# Substitutions in a minibinder against a transcriptional regulator

Target, a transcriptional regulator or one domain of it: MTYTTEQIKDIINNYPIYIKRIFELKRSYYENIMGGNTALYGIEATLPKGNGSNSDPVFNEINRILKTDKTITRLENKVKYIQNRWDRVIDERMAIVLSDKLSGYTIYDSAEKLDCSPQRISQIFNEIAELLKD

Starting design, an 86-residue minibinder: DIEPILAFWDQQKSELEKAAKKAKGKNAKKLLRYVMWAKVMRKNFADYGEENELDEDIVKEIRKEMKKFEKKLEKMVEEMEEEEEN

Predicted structure:
């Protein structure tokens, strides 16, 4: 899986949102499967591995659950992309900027912490994205 | 329920900082990077806990993330010990 520099910047900027969204989706997933709906195991065991109908309430419920699972997987892959490449960030200033971004802080917060201009923080952020690019 | 989770990340941060002060060169830098990772995890879970109740299922998912961190840290420490022995 590869991303452009701009896509990596988007992932980093949205990382806190992805974390919250993943947990919200998992909560919804568990309420439908684990929170008292044992029929889902029976549904998986009895479903034909072929054509379901869009008007079938059981088929529609299974498709909704599968879409939620695919969304969780997509967001988790984005989060993992950053987490698996954390060790590339050896420079202390880059590590601070990345950490602040992933924690939801602004470039102004990083600029104050590092005693440099917000423009310099943006340059460091661009360098981080290039470093995490495959 | 959030307090034990935050305490886990605070403990990881403290232990990593102590180890980084004893370590030298690239190992100290690697340990400091994991300190930053623990801070990120703490902040994101703290923010989530402020806005949401943590039911049992979400706590289980968070504990899975804690275990993933511990496994990565254990692997990193094993690699550092091998380098020191060589």
């Amino acid at each position: 899986m590869t991303y452009t520099t701009e896509q990596i910047k988007d992932i980093i900027n949205n990382y806190p949102i992805y974390i919250k969204r993943i947990f919200e989706l998992k909560r919804s997933y568990y309420e439908n499967i684990m929170g008292g709906n044992t029929a889902l195991y029976g549904i998986e065991a009895t479903l034909p591995k072929g054509n379901g109908s869009n008007s079938d309430p059981v088929f529609n419920e299974i498709n909704r659950i599968l879409k939620t699972d695919k969304t969780i997987t997509r967001l988790e892959n984005k989060v993992k992309y950053i987490q698996n490449r954390w060790d590339r960030v050896i420079d202390e200033r880059m590590a601070i900027v990345l950490s602040d971004k992933l924690s939801g802080y602004t470039i102004y917060d990083s600029a104050e912490k590092l005693d440099c201009s917000p423009q310099r923080i943006s340059q460091i952020f661009n360098e981080i994205a290039e470093l995490l690019k495959d | 329920d959030i307090e034990p989770i935050l305490a886990f990340w605070d403990q990881q941060k403290s232990e990593l900082e102590k180890a980084a002060k004893k370590a030298k060169g690239k190992n100290a830098k690697k340990l400091l990077r994991y300190v930053m990772w623990a801070k990120v995890m703490r902040k994101n879970f703290a923010d989530y806990g402020e806005e949401n109740e943590l039911d049992e299922d979400i706590v289980k998912e968070i504990r899975k993330e804690m275990k993933k961190f511990e496994k990565k840290l254990e692997k990193m420490v094993e690699e550092m010990e091998e380098e020191e022995e060589n």

The site was largely helical and had two main parts. At one, the binder's helix 2 lay against target W86, I96, S99, L102, S103 and Y105. At the other, the end of helix 2, the following loop and helix 3 gathered around target F23 and its neighbours K20, K26, R27 and Y30.

All structures and outcomes came from a predictive model rather than measurement, so real binding may differ. Each candidate was made from, and compared with, the best design up to that point, called the parent. Substitutions always refer to the binder.

## 1. N44Q

N44Q was predicted to diminish binding. In the parent, N44 on helix 2 rested against target I19 and hydrogen-bonded to the backbone of target L102. The variant could not be placed reliably on the target. Glutamine has the same amide but is one methylene longer, which may have put that group out of register with the backbone.

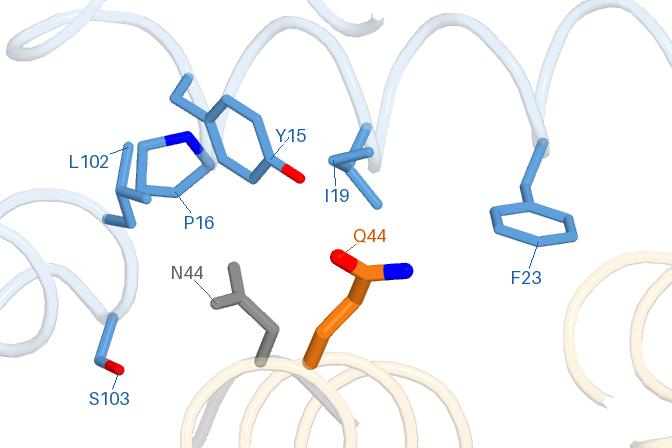
N44Q near target I19 and L102, with the old side chain in gray, the new one in orange and target residues in blue. Dashes in these pictures mark polar contacts in a single prediction; the description keeps to bonds found in a majority of the models.

## 2. D10R/E51A

D10R/E51A was a poorer predicted binder. Position 10, on helix 1, made no persistent target contact with either side chain. On helix 2, alanine removed the salt bridge from E51 to target K20, and binder E61 also lost its packing against target F23. The missing charge pair was the likelier cause, although the two substitutions were not separated.

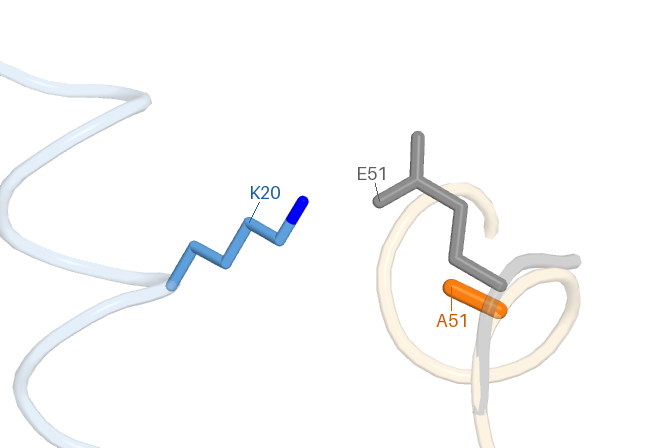
E51A beside target K20.

## 3. D47Q

D47Q had a strongly negative predicted effect. D47, on helix 2, only grazed target K20 and S103, yet the variant had no dependable binding pose. Losing a negative charge near the lysine may have mattered, but such slight contacts did not explain so large a change.

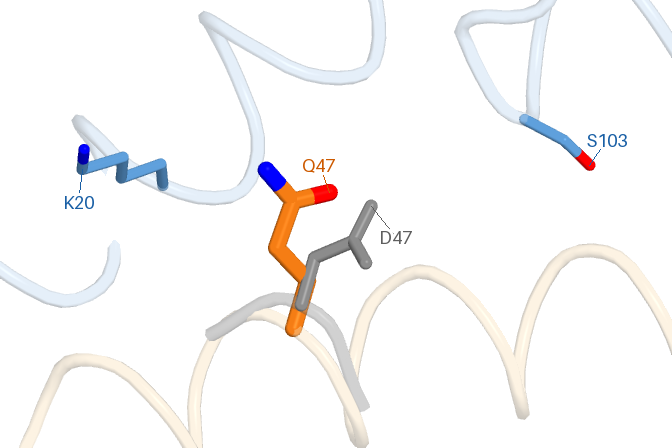
D47Q with target K20 and S103.

## 4. E61Q

E61Q was predicted to be deleterious. E61, on helix 3, packed against target F23, K26 and Y30, forming a salt bridge with K26 and a hydrogen bond with Y30. Glutamine hydrogen-bonded to both but packed only against F23. Since the two side chains are nearly the same shape, the result suggested that the charge mattered.

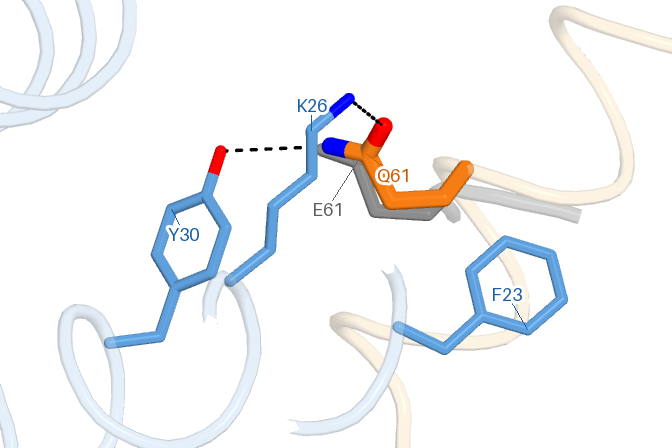
E61Q among target F23, K26 and Y30.

## 5. V40L

V40L was predicted to diminish binding sharply. V40, on helix 2, sat against target S99 and L102, and with leucine the model did not settle on a convincing complex. Both residues are hydrophobic, so the problem was probably shape, with the longer leucine needing more room than the site offered.

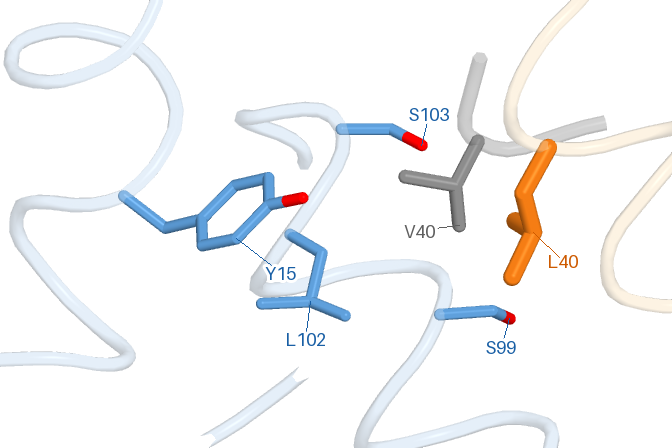
V40L facing target S99 and L102.

## 6. D55E

D55E was predicted to be neutral. This loop residue kept its salt bridge with target R27 and added packing against it, but the longer side chain also came close to the like charge of target E31. Elsewhere, binder I58 gained contact with target K26, while binder E61 lost contact with target F23. These changes may have cancelled out, and the parent was retained.

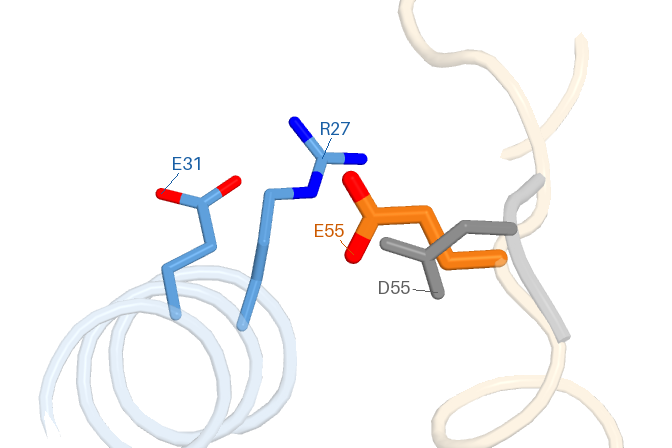
D55E with target R27 and E31.

## 7. N52A/L54F

N52A/L54F left predicted binding essentially unchanged. Both loop positions only brushed target R27, before and after substitution, although binder E51 gained some packing against target K20. The two side chains appeared to be peripheral to the interface, and neither substitution was kept.

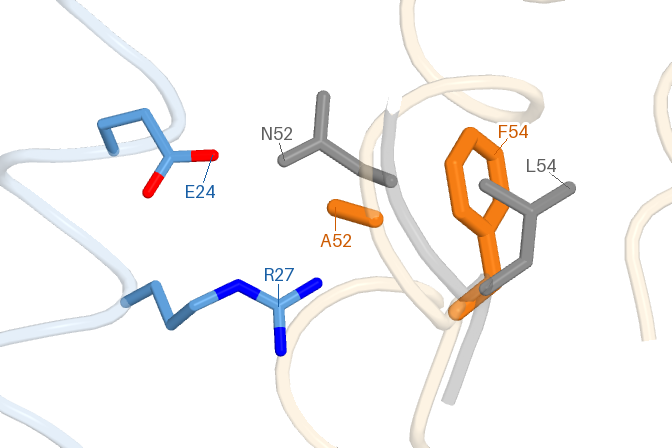
N52A/L54F near target E24 and R27.

## 8. K72Y

The predicted effect of K72Y was negligible. K72, on helix 3, lay at the fringe of target Q83 and N84, and tyrosine formed a hydrogen bond with N84. A bond at an exposed edge competes with water, which may explain why it brought no clear gain. The parent stayed as it was.

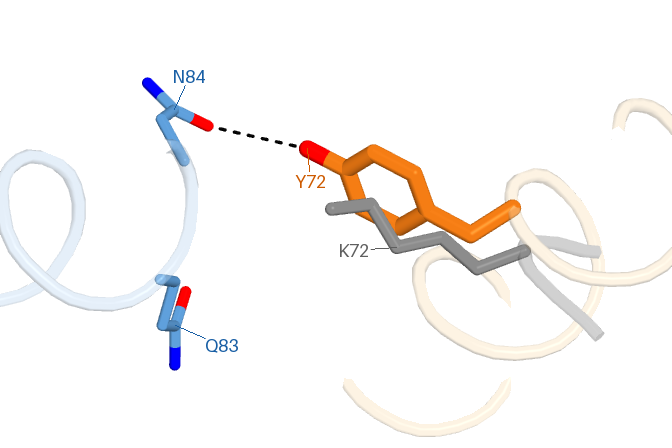
K72Y beside target Q83 and N84.

## 9. I58Y

I58Y gave a poorer predicted binder. I58, on helix 3, packed against target F23 and R27, whereas the position of the tyrosine variant on the target was uncertain. A large ring with a polar tip probably suited this space less well than a compact aliphatic side chain.

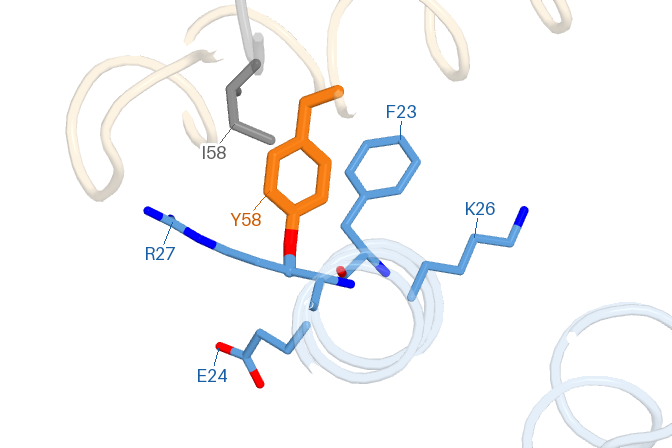
I58Y against target F23 and R27.

## 10. E61A

E61A was predicted to diminish binding. Alanine still touched target F23 but gave up all contact with target K26 and Y30, including the salt bridge and hydrogen bond. Both replacements at this helix 3 position had removed the charge and the packing on those two residues, which suggested that glutamate contributed more than its contact with F23.

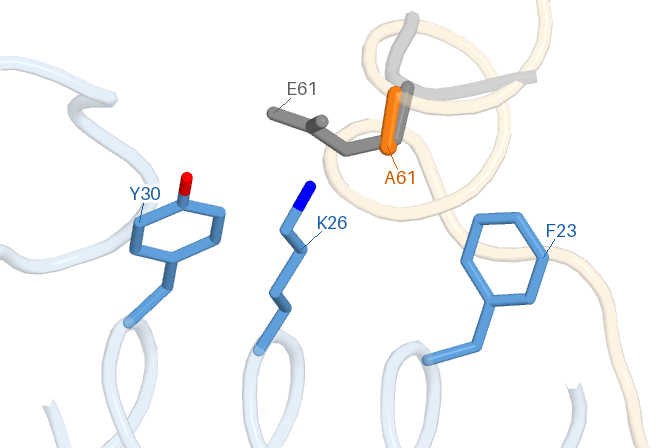
E61A with target F23, K26 and Y30.

## 11. K43M

K43M was predicted to be strongly deleterious. K43, on helix 2, lay against target S103 and Y105, and no reliable pose was found for the variant. Methionine offers a similarly long, flexible chain without the charged amine. Lysine's polar end may therefore have been important, although the parent's contacts showed no specific partner for it.

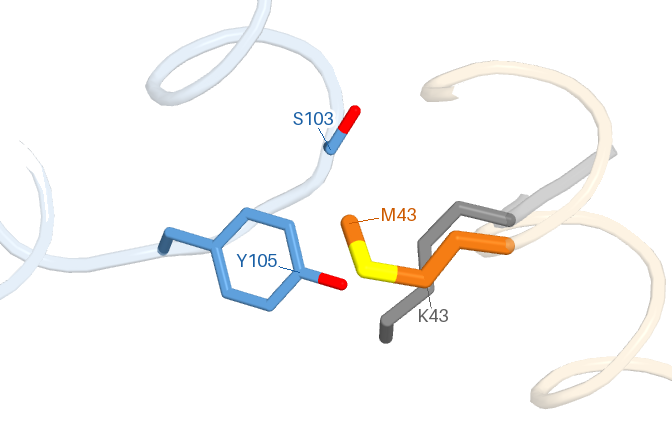
K43M, overlaid on the parent's pose, near target S103 and Y105.

## 12. W37R

W37R was predicted to boost binding. W37, on helix 2, had packed against target Q83 and W86. Arginine gave up Q83, stayed against W86 and formed a salt bridge with target D87. Binder V40 also gained contact with W86, while binder R33 lost its backbone hydrogen bond to that residue. Arginine probably suited this spot because it can lie along an aromatic ring while pairing with a neighbouring acid. This candidate became the parent.

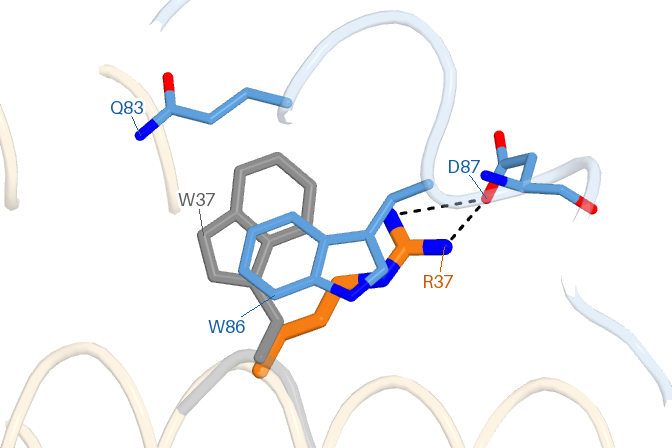
W37R with target Q83, W86 and D87.

## 13. V40S

V40S had a large negative predicted effect. In the current parent, V40 on helix 2 packed against target W86, S99 and L102, and the serine variant could not be docked with any certainty. Serine is smaller and polar, so it probably left this surface poorly covered. Together with V40L, the result pointed to a need for both hydrophobicity and a close match in size.

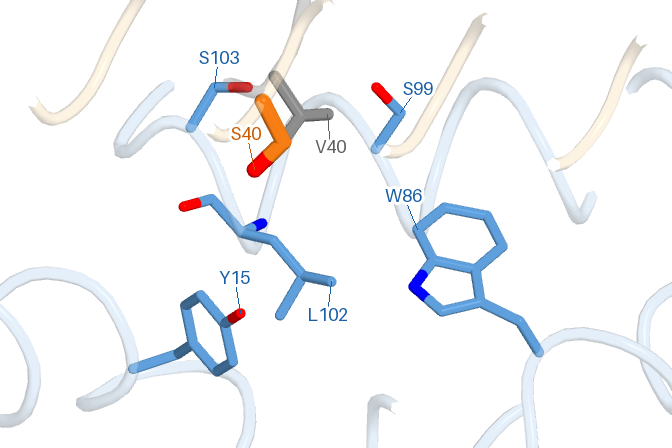
V40S among target W86, S99 and L102.

## 14. Y48F

Y48F was a better predicted binder. Y48, on helix 2, packed against target K20 and F23, and its hydrogen bond to target R27, seen in the starting design, was already absent in the parent. Phenylalanine kept both packing contacts and added target E24. Removing a hydroxyl that lacked a steady target partner may have let the ring settle more closely. Y48F was carried forward alongside W37R.

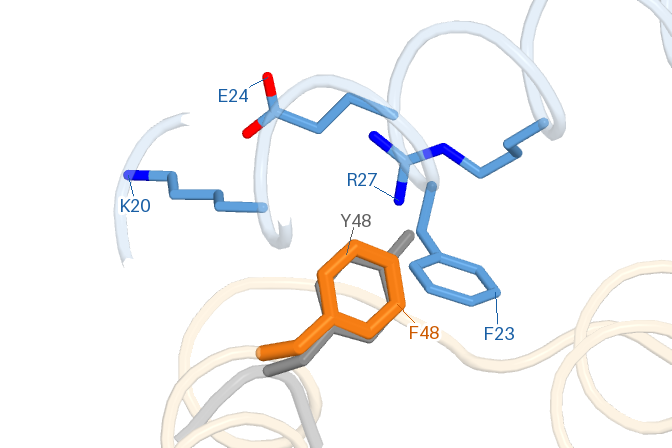
Y48F with target K20, F23, E24 and R27.

## 15. Q11R/R63E

The predicted effect of Q11R/R63E was positive. Neither position 11, on helix 1, nor position 63, on helix 3, made lasting contact with the target before or after substitution, so the contacts did not explain the gain. An indirect effect on the binder's fold or charge distribution was possible, but neither substitution could be credited alone. Both entered the parent.

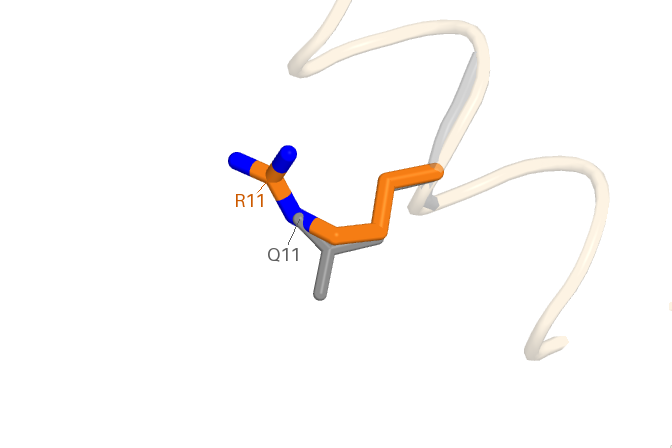
Q11R in a superposition of the two designs, with no target residue close enough to be drawn.

## 16. M36F/D47Y

M36F/D47Y was predicted to diminish binding greatly. On helix 2, M36 packed against target A95, I96 and S99, while D47 made only glancing contact with target S103. The variant yielded no trustworthy complex. A rigid ring may have fitted poorly where flexible methionine had lain. However, replacing D47 alone had already been strongly unfavorable in candidate 3, so the loss could not be assigned to M36F.

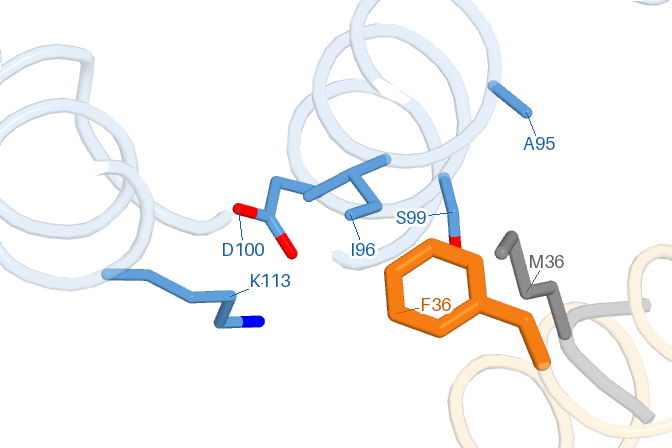
M36F, overlaid on the parent's pose, near target A95, I96 and S99.

## 17. K43P

K43P was a much poorer predicted binder. The parent's K43 packed against target S103 and Y105, and the proline variant had no well-defined placement. Proline lacks a backbone amide hydrogen and may have distorted helix 2. Because helix-compatible methionine had also fared badly, loss of the lysine side chain itself probably contributed.

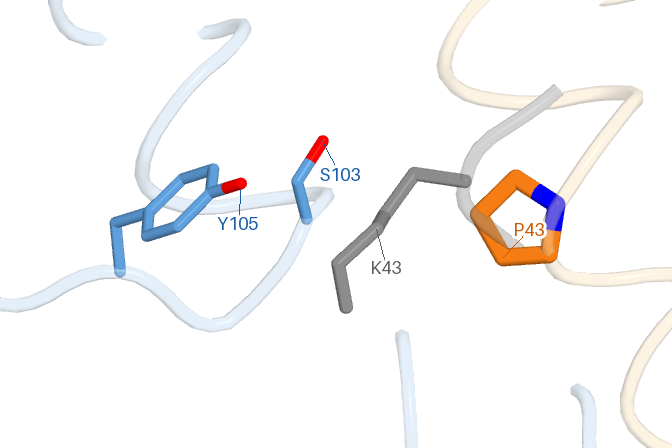
K43P beside target S103 and Y105.

## 18. M41Q/D57N

M41Q/D57N made no appreciable difference to predicted binding. Position 41, on helix 2, had no consistent target contact with either residue. On helix 3, asparagine packed against target Y30 as D57 had, suggesting that this contact did not need a negative charge. The pair was not adopted.

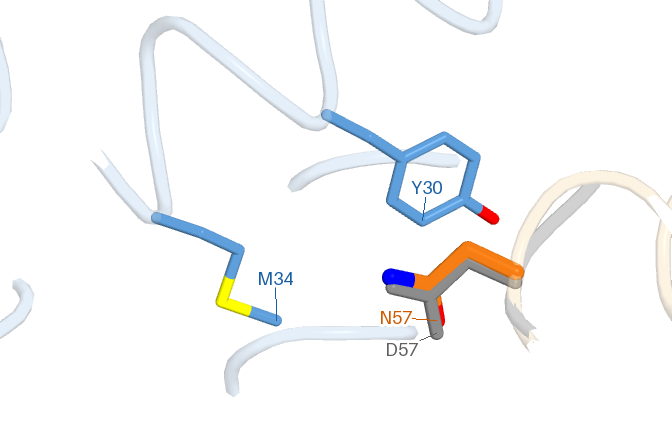
D57N near target Y30 and M34.

## 19. R33K/Y34H

R33K/Y34H was predicted to be highly deleterious. Both positions lay on helix 2. K33 kept the packing of R33 against target I90 and A95, added target V89, and made hydrogen bonds through its own backbone to target W86 and to the backbone of I90. Y34 had scarcely reached target D87, whereas H34 hydrogen-bonded to it and packed against W86. Binder K30 also gained a salt bridge with D87.

Against these gains, binder R37 lost its salt bridge with D87 and binder V40 lost contact with W86. Both interactions had arrived with W37R, and their loss may have outweighed the new contacts. Neither substitution was tested alone, and the parent was retained.

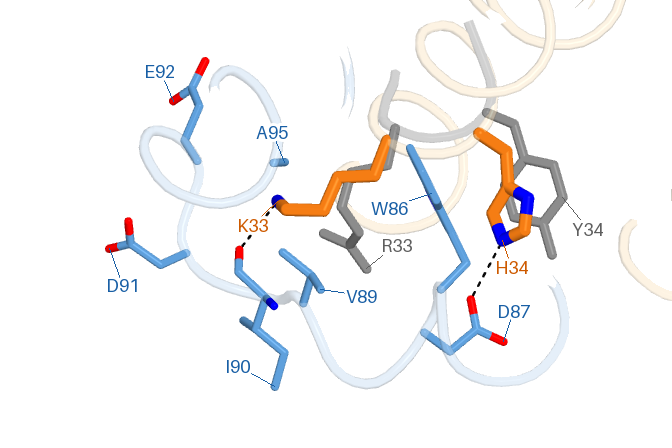
R33K/Y34H with target W86, D87, V89, I90 and A95.

## Final design

The best design carried Q11R/W37R/Y48F/R63E: DIEPILAFWDRQKSELEKAAKKAKGKNAKKLLRYVMRAKVMRKNFADFGEENELDEDIVKEIEKEMKKFEKKLEKMVEEMEEEEEN

It was a far better predicted binder than the starting design, and its interface was modelled with confidence.

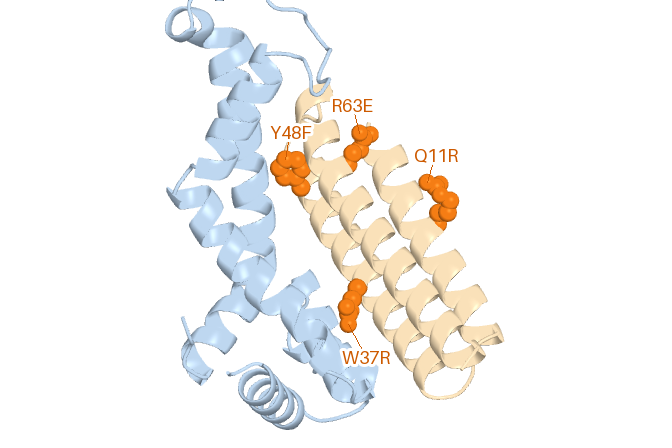
The final complex, with the target in pale blue, the binder in pale orange and side chains that differ from the start as orange spheres.

## What the predictions favored against this target

Helix 2 carried much of the interface and was sensitive to fit. The predictions favored a compact hydrophobic valine at binder position 40, against target W86, S99 and L102, and arginine at 37, reaching both target W86 and D87. They also favored lysine at 43, beside target S103 and Y105, and the short amide of asparagine at 44, bonded to the backbone of target L102. Binder R33 and M36 covered the surface around target A95, but neither was varied alone.

Around target F23, the predictions favored nonpolar packing bordered by acids. Phenylalanine at binder position 48 and isoleucine at 58 joined the untested binder F45 and I62 against that ring. Binder E61 paired with target K26 and Y30, while binder E51 and E53 paired with target K20 and R27, although the evidence was direct only for E61. Binder D47 was best left in place, and the distant Q11R/R63E pair was beneficial in the model, both for reasons the contacts did not reveal.

The changes to avoid were a larger or a small polar residue at binder position 40, a longer amide at 44, a bulky ring at 58, and loss of the charged side chains at 43, 47 or 61. Added contacts at the rim brought no predicted gain, and those that came at the expense of the R37 and V40 interactions accompanied a large predicted loss.